Designing a nanobody against a Eubacteriales phage protein

The target is a phage protein from Eubacteriales: MDKYDKELLKKIDSGEELTRSELCDIIFEFEIERKDGGNRRWSRSVTTISKIGDRYFSTTWEEGLTEYQENEYYYQPVEVEKKTYEKTITVNEWVPVNQESEDK

The starting nanobody, numbered sequentially along its chain, is: QVKLEESGGGLVQAGRSLRLSCAASEHLRSVGRLGWFRQAPGKERESVAVIRIYDGRISYADSVKGRFTISRDNAKKTLYLQMNSLKPEDTAVYYCAALRGRNTDLASWGQGTQVTVSS

A model of the two together, with the target as the first chain:
């Protein structure tokens, strides 16, 4: 992890707001994943997951959808962690009466 | 879904110039970097020139520095590579790329355009 990355983390930890340039660095240079919201007429909400060192951050921003609509960076990053869990779902289906189970 | 299409390749004599173009299907404000990569036969794909969209910072491979210039026209959704003083060593397939993050695994690639420089 280089010097810039460490200073960026220090600024986040102190609660100091990041500049537009620093927000763009977190959003675009450190991106590992993004999730797009629904399109509005001129923009859409995007949530980007960024990795800095061993830490992860979520930043929401507005992507311009037209030639003249600029991106907007209104929110600061929020530190997040990846949680993994298993989900059991129940499936119900109707089957023909004379069909037999193949395996147990 | 970004589609990238390269053009402007061809056969050219050493010492001459060539300009590559890359057309995008949409505005590329959602990617962090745009760039040109090249792959010579039997070699790995290498970075040639990259521009960071949000601040305009440009980096070049040492082998092309001072000879090649990357630029873009946002209104036309087009990325350019001006290649001056071409050398036989510049012979390769040139690819346009839209890069998300620092990892090329998140890249969208064009189909490539052949540049051949004869001695």
């Amino acid at each position: 992890m280089d010097k810039y990355d460490k200073e960026l983390l220090k600024k986040i930890d102190s609660g100091e707001e990041l500049t537009r340039s620093e927000l763009c660095d977190i959003i675009f240079e450190f991106e590992i994943e993004r999730k797009d919201g629904g399109n509005r007429r001129w923009s859409r909400s995007v949530t980007t997951i960024s990795k800095i060192g061993d830490r992860y951050f979520s930043t929401t921003w507005e992507e311009g959808l037209t030639e003249y609509q600029e991106n907007e960076y209104y929110y600061q990053p929020v530190e997040v962690e990846k949680k993994t869990y298993e989900k059991t779902i129940t499936v119900n289906e109707w089957v023909p009466v004379n069909q037999e189970s193949e395996d147990k | 879904q970004v589609k990238l299409e390269e053009s402007g390749g061809g056969l050219v004599q050493a010492g001459r110039s060539l300009r590559l173009s890359c057309a995008a299907s949409e505005h590329l404000r959602s990617v962090g970097r745009l760039g040109w990569f090249r792959q010579a036969p039997g070699k790995e794909r290498e970075s040639v020139a990259v521009i960071r969209i949000y601040d305009g910072r440009i980096s070049y491979a040492d082998s092309v520095k001072g000879r090649f210039t990357i630029s873009r026209d946002n209104a036309k959704k087009t990325l350019y590579l001006q290649m001056n003083s071409l050398k036989p060593e510049d012979t390769a397939v040139y690819y346009c790329a839209a890069l998300r993050g620092r990892n090329t695994d998140l890249a969208s690639w064009g189909q490539g355009t052949q540049v051949t420089v004869s001695s």

All structures and binding outcomes here are computed predictions, with no measurements behind them.

What does S30R do in the nanobody's CDR1 loop? It is predicted to boost binding. Ser30 hydrogen bonds to target Glu63 and, through its backbone, to target Arg34. Arginine keeps the backbone bond, lies against Glu63 and forms salt bridges with target Asp36 and Glu63, while binder Arg29 gains a hydrogen bond to the backbone of target Gln69. Pairing with the acids apparently outweighs the repulsion from nearby target Arg34 and Arg44. This variant becomes the incumbent, the design on which further substitutions are made.

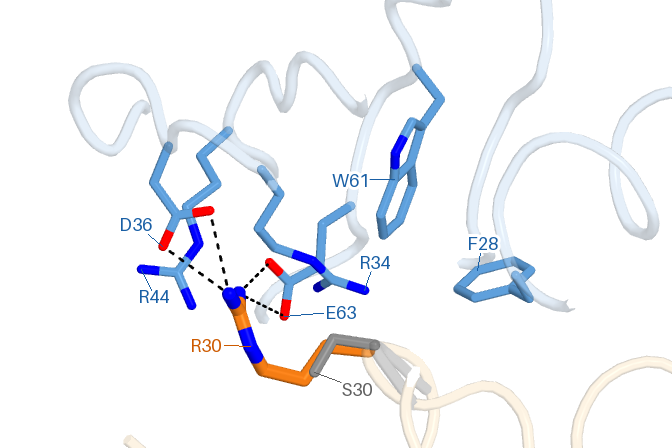
S30R, with the old side chain in gray, the new one in orange, and target residues including Arg34, Asp36, Arg44 and Glu63 in blue. Dashes in these pictures mark polar contacts in a single prediction; the text follows the consensus of the predictions, so the two can differ.

How does R33Y, also in CDR1, compare with the incumbent? Computed binding goes down sharply. Binder Arg33 forms a salt bridge with Glu29 on a target helix, and with tyrosine in its place the nanobody cannot be positioned reliably. A neutral ring probably cannot stand in for that charge pair, and Arg33 stays.

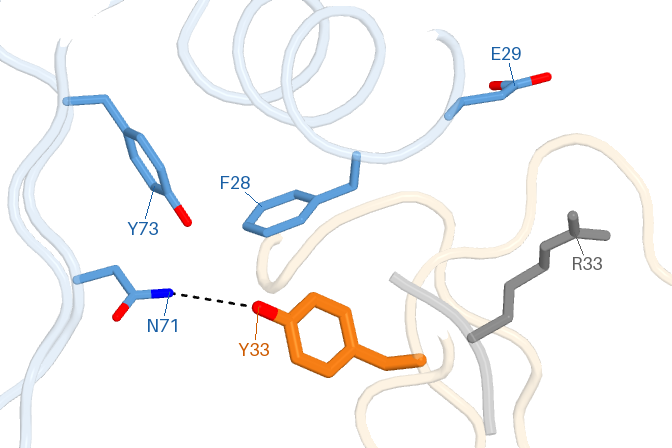
R33Y, shown with target Phe28, Glu29, Asn71 and Tyr73.

What happens with R29G+R30I? The pair is expected to reduce affinity greatly. In the incumbent, Arg29 hydrogen bonds to the backbone of target Gly64, Thr66 and Gln69 and contacts Asn71, while Arg30 bridges to target Asp36 and Glu63. Neither glycine nor isoleucine has a side chain for such bonds, and no trustworthy complex emerges. The share of each substitution is unknown, and both are dropped.

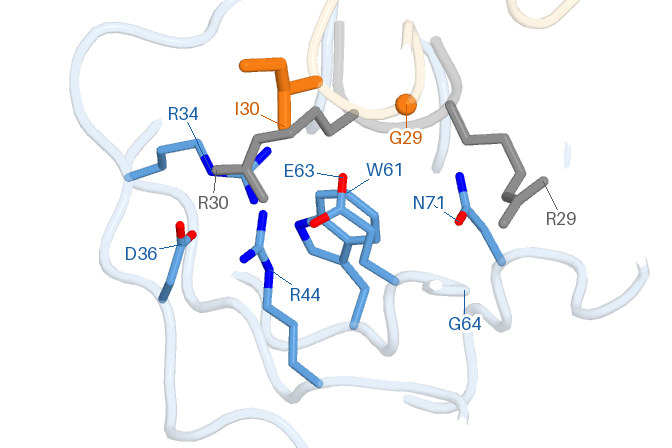
R29G+R30I, with target residues including Asp36, Glu63, Gly64 and Asn71.

And Y54I+R102Y, which alters CDR2 and CDR3 together? This variant is a far poorer predicted binder. Binder Tyr54 rests on target Cys24 and Phe28 and hydrogen bonds to Asp25. Binder Arg102 pairs with target Asp5, lies against Glu29 and Phe30, and shares a backbone hydrogen bond with Glu29. The variant has no dependable binding mode, which could reflect the lost phenol at 54, the lost charge at 102, or both. The incumbent stands.

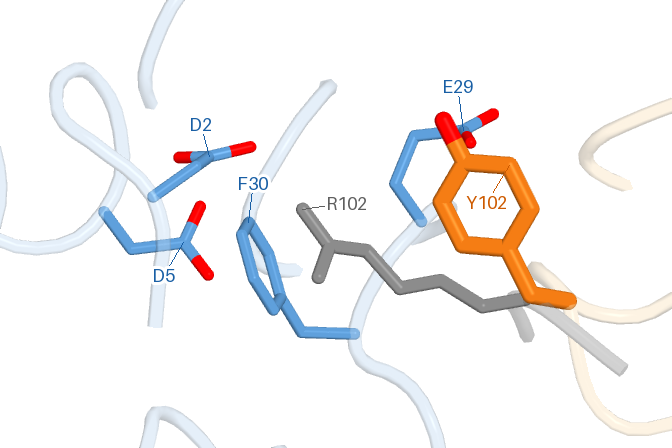
R102Y, with the variant overlaid on the earlier design's pose, beside target Asp2, Asp5, Glu29 and Phe30.

Where does R29E+R52Y lead? It is predicted to diminish binding. The new binder Glu29 makes no lasting contact, plausibly because a carboxylate cannot donate the hydrogen bonds that arginine offers to backbone carbonyls. Binder position 52 exchanges a salt bridge with target Asp25 for packing against target Glu29. The nanobody also shifts, its Arg57 pairing with Asp25 and its Leu106 leaving target Glu31. Neither substitution can be judged alone, and neither is kept.

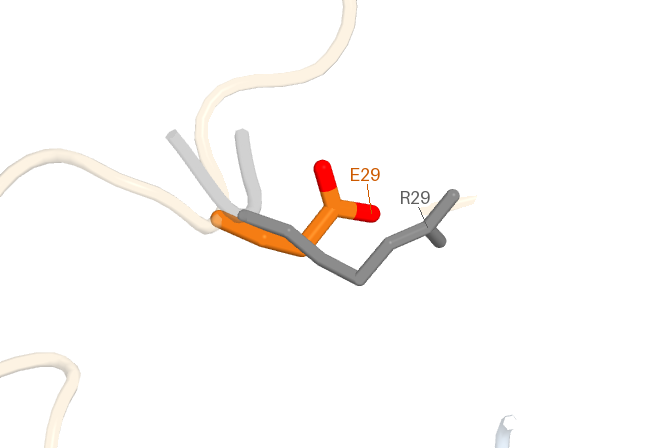
R29E, with the old binder overlaid on the new pose and no target residue near enough to draw.

How does CDR1 respond to R29L+R30H? Computed binding falls. Binder Leu29 only grazes target Thr66, where arginine bonded along the backbone. Binder His30 still leans on target Glu63, but the salt bridges and the backbone bond to target Arg34 are gone. A new hydrogen bond from binder Tyr54 to target Glu29 seems too little to compensate, so both arginines remain.

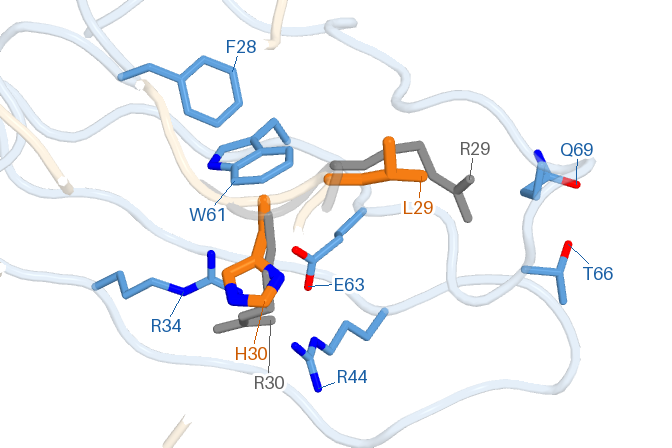
R29L+R30H, with target residues including Arg34, Glu63, Thr66 and Gln69.

What is the effect of N103G in CDR3? It is expected to enhance affinity. Neither asparagine nor glycine holds a steady contact here. Elsewhere, binder Arg29 settles against target Gly64, binder Glu26 approaches the like-charged target Glu63, and binder Leu106 loses its packing with target Glu31. These mixed changes do not clearly explain the gain, though glycine's flexibility may ease the loop's conformation. N103G joins S30R in the incumbent.

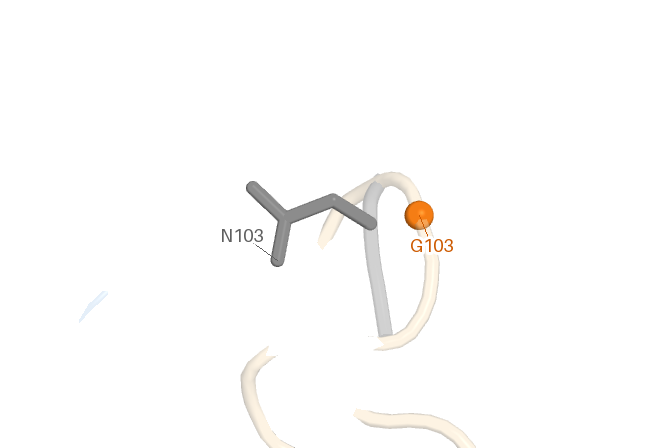
N103G, with no target residue close enough to be shown.

What comes of I53T+I58T in CDR2? The variant is a better predicted binder. Both positions exchange a hydrophobic side chain for a smaller, polar one that is likewise branched near the backbone. Neither engages the target consistently before or after, so the contacts offer no explanation, and the credit cannot be divided. Both threonines are carried forward.

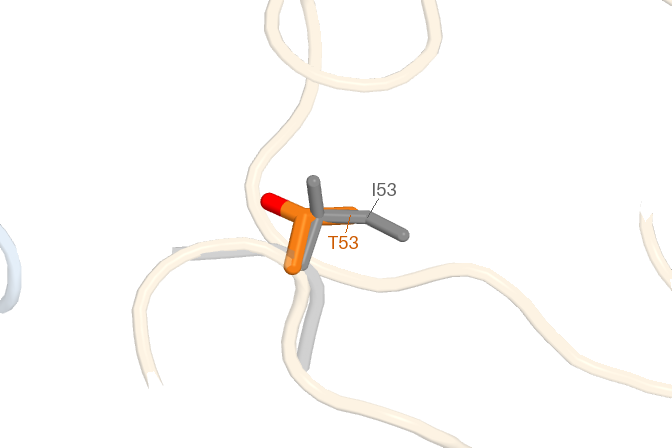
I53T, with no target residue within drawing range.

How does E26T in CDR1 fare against this new incumbent? Predicted affinity drops. Binder Glu26 now forms a salt bridge with target Arg44, although it also sits near the negative target Glu63. Threonine gives up both interactions and makes no stable replacement. The attraction appears to be worth more than the repulsion costs, and Glu26 is retained.

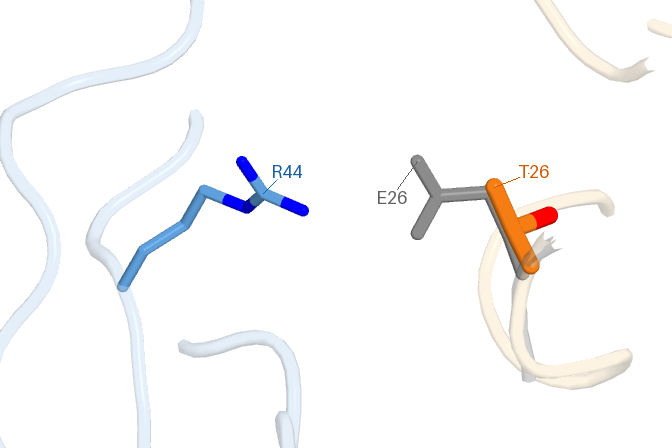
E26T, shown with target Arg44.

What about G32E, further along CDR1? It is predicted to diminish binding severely. Binder Gly32 just brushes target Phe28, and the glutamate variant finds no convincing placement. There may be too little room for a side chain, and a negative one would probably be unwelcome near target Glu29 and Glu31. Glycine stays.

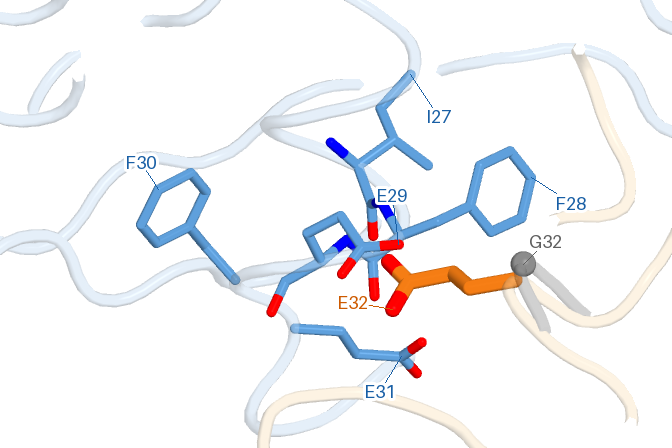
G32E, with the variant overlaid on the earlier design's pose, beside target Ile27, Phe28, Glu29, Phe30 and Glu31.

Which way does R33N move the prediction? Computed binding goes down steeply. Asparagine is polar, but it lacks the length and charge with which binder Arg33 reaches target Glu29, and the modelled complex becomes uncertain. Together with the tyrosine result, this suggests that the salt bridge is an anchor. The incumbent is unchanged.

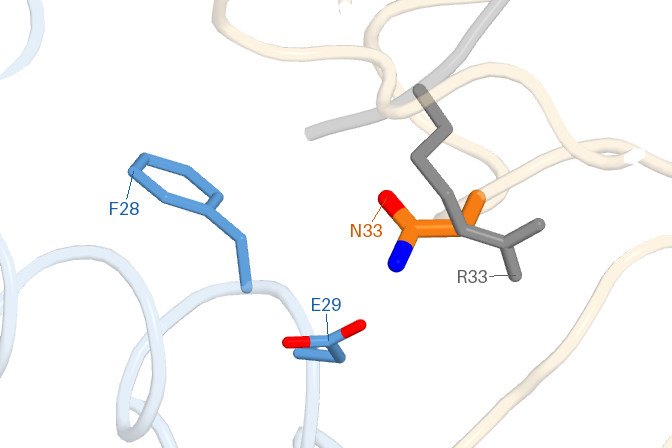
R33N, shown with target Phe28 and Glu29.

What does R30S, a return to the starting residue, do in the present background? It is expected to reduce affinity. Serine preserves the backbone bond to target Arg34 but loses the salt bridges to Asp36 and Glu63 and the packing against Glu63. Binder Glu26 also parts from target Arg44 and Glu63, hinting that Arg30 organizes a wider network of alternating charges. Arg30 is kept.

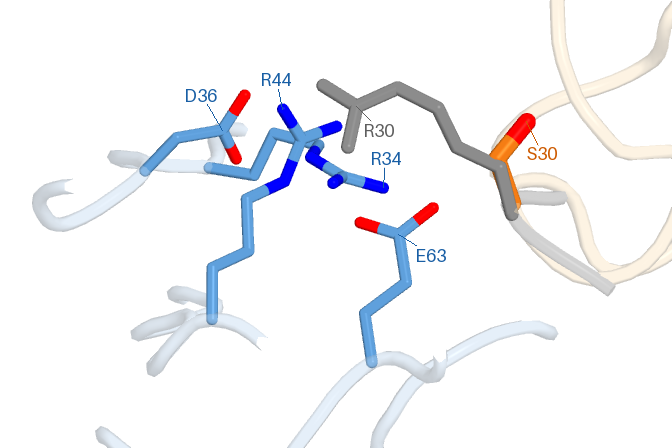
R30S, shown with target Arg34, Asp36, Arg44 and Glu63.

How does R30L behave at the same site? It makes a much poorer predicted binder than the incumbent. Again only the backbone bond to target Arg34 survives, so the contacts alone do not explain why the loss is larger than with serine. Leucine may shield the surrounding charges from water while offering them no polar partner. The substitution is set aside.

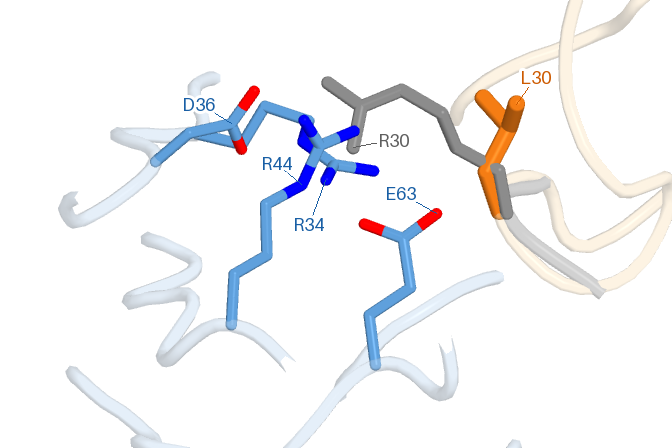
R30L, shown with target Arg34, Asp36, Arg44 and Glu63.

What follows from R29Y? Expected affinity falls a long way. In the incumbent, Arg29 hydrogen bonds to the backbone of target Gly64, Thr66, Glu67 and Gln69, nestles against Gly64, Glu70 and Asn71, and bonds to Asn71 through its own backbone. With tyrosine, no reliable arrangement is found. Arginine's fan of hydrogen bond donors seems to suit this target loop as a rigid ring with one hydroxyl cannot, and Arg29 remains.

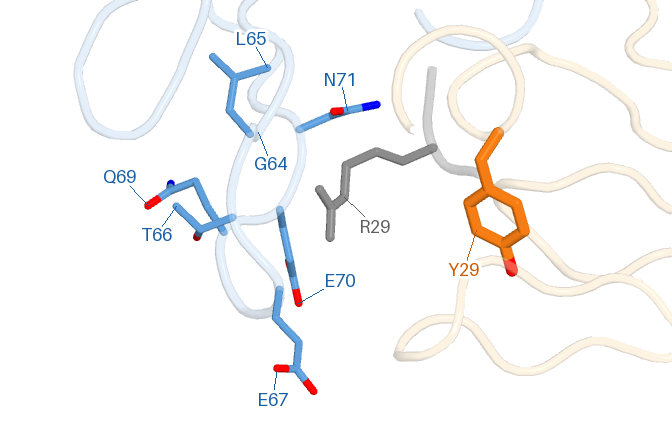
R29Y, with the variant overlaid on the earlier design's pose, among target residues including Gly64, Thr66, Glu67, Gln69 and Asn71.

How does CDR3 take R102L? The substitution is predicted to diminish binding greatly. The backbone hydrogen bond with target Glu29 persists, but the salt bridge to Asp5 and the packing against Phe30 disappear. Although hydrophobic, leucine does not keep the contact with that ring, so arginine's reach may matter as well as its charge. The incumbent keeps Arg102.

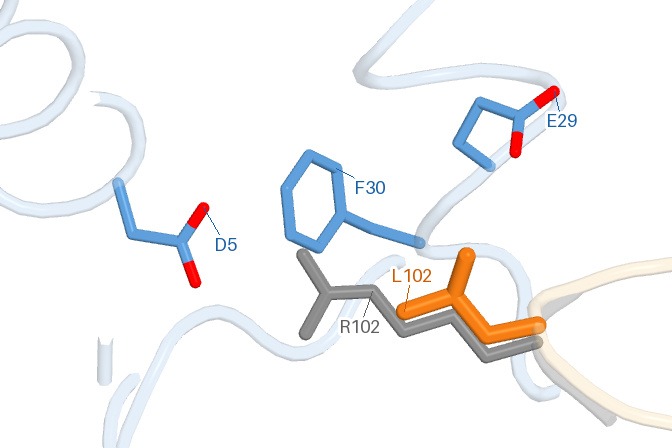
R102L, shown with target Asp5, Glu29 and Phe30.

What does H27L do in CDR1? Computed binding drops sharply. Leucine lies against target Leu65 and Thr66 as histidine does, but it cannot make histidine's hydrogen bond to the Leu65 backbone. Binder Ala75, in the framework, also loses contact with target Glu67. Packing alone seems insufficient to hold this loop, and His27 stays.

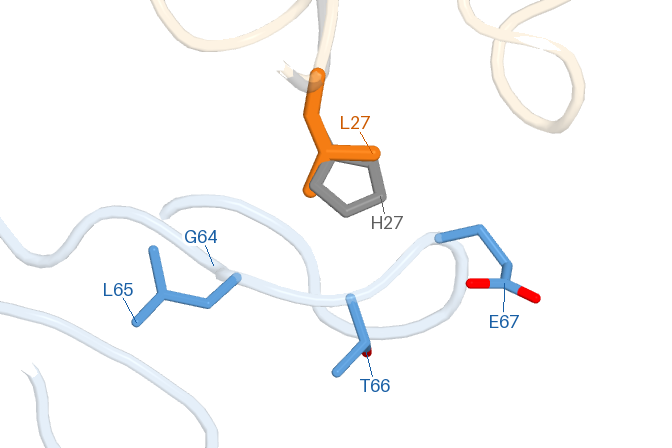
H27L, shown with target Gly64, Leu65, Thr66 and Glu67.

The best design overall is S30R+I53T+I58T+N103G, a far better predicted binder than the start, with a confidently modelled interface. Its sequence is: QVKLEESGGGLVQAGRSLRLSCAASEHLRRVGRLGWFRQAPGKERESVAVIRTYDGRTSYADSVKGRFTISRDNAKKTLYLQMNSLKPEDTAVYYCAALRGRGTDLASWGQGTQVTVSS

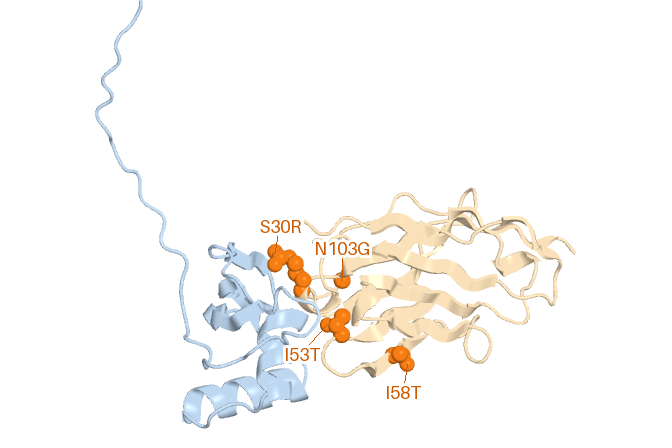
The whole final complex, with the target in pale blue, the binder in pale orange and the side chains that differ from the start as orange spheres.

Against this largely acidic surface, the predictions favor long, positive side chains with specific partners: binder Arg30 for target Asp36 and Glu63, binder Arg33 for target Glu29, and binder Arg102 for target Asp5 and Phe30. The target stretch from Gly64 to Asn71 calls for side chains that hydrogen bond to its backbone, as binder Arg29 and His27 do. Charge matching is local, since the acidic binder Glu26 is favored opposite target Arg44.

The modelled interface also uses binder Arg52 against target Asp25, binder Tyr54 against target Cys24 and Phe28, and binder Arg100 against target Glu31, though no variant tests these alone. Away from direct contact, the predictions favor glycine at binder position 103 and threonines at 53 and 58 taken together. They disfavor neutral replacements for the anchoring arginines, glutamate in place of binder Gly32, and hydrophobic packing bought at the cost of a hydrogen bond or salt bridge.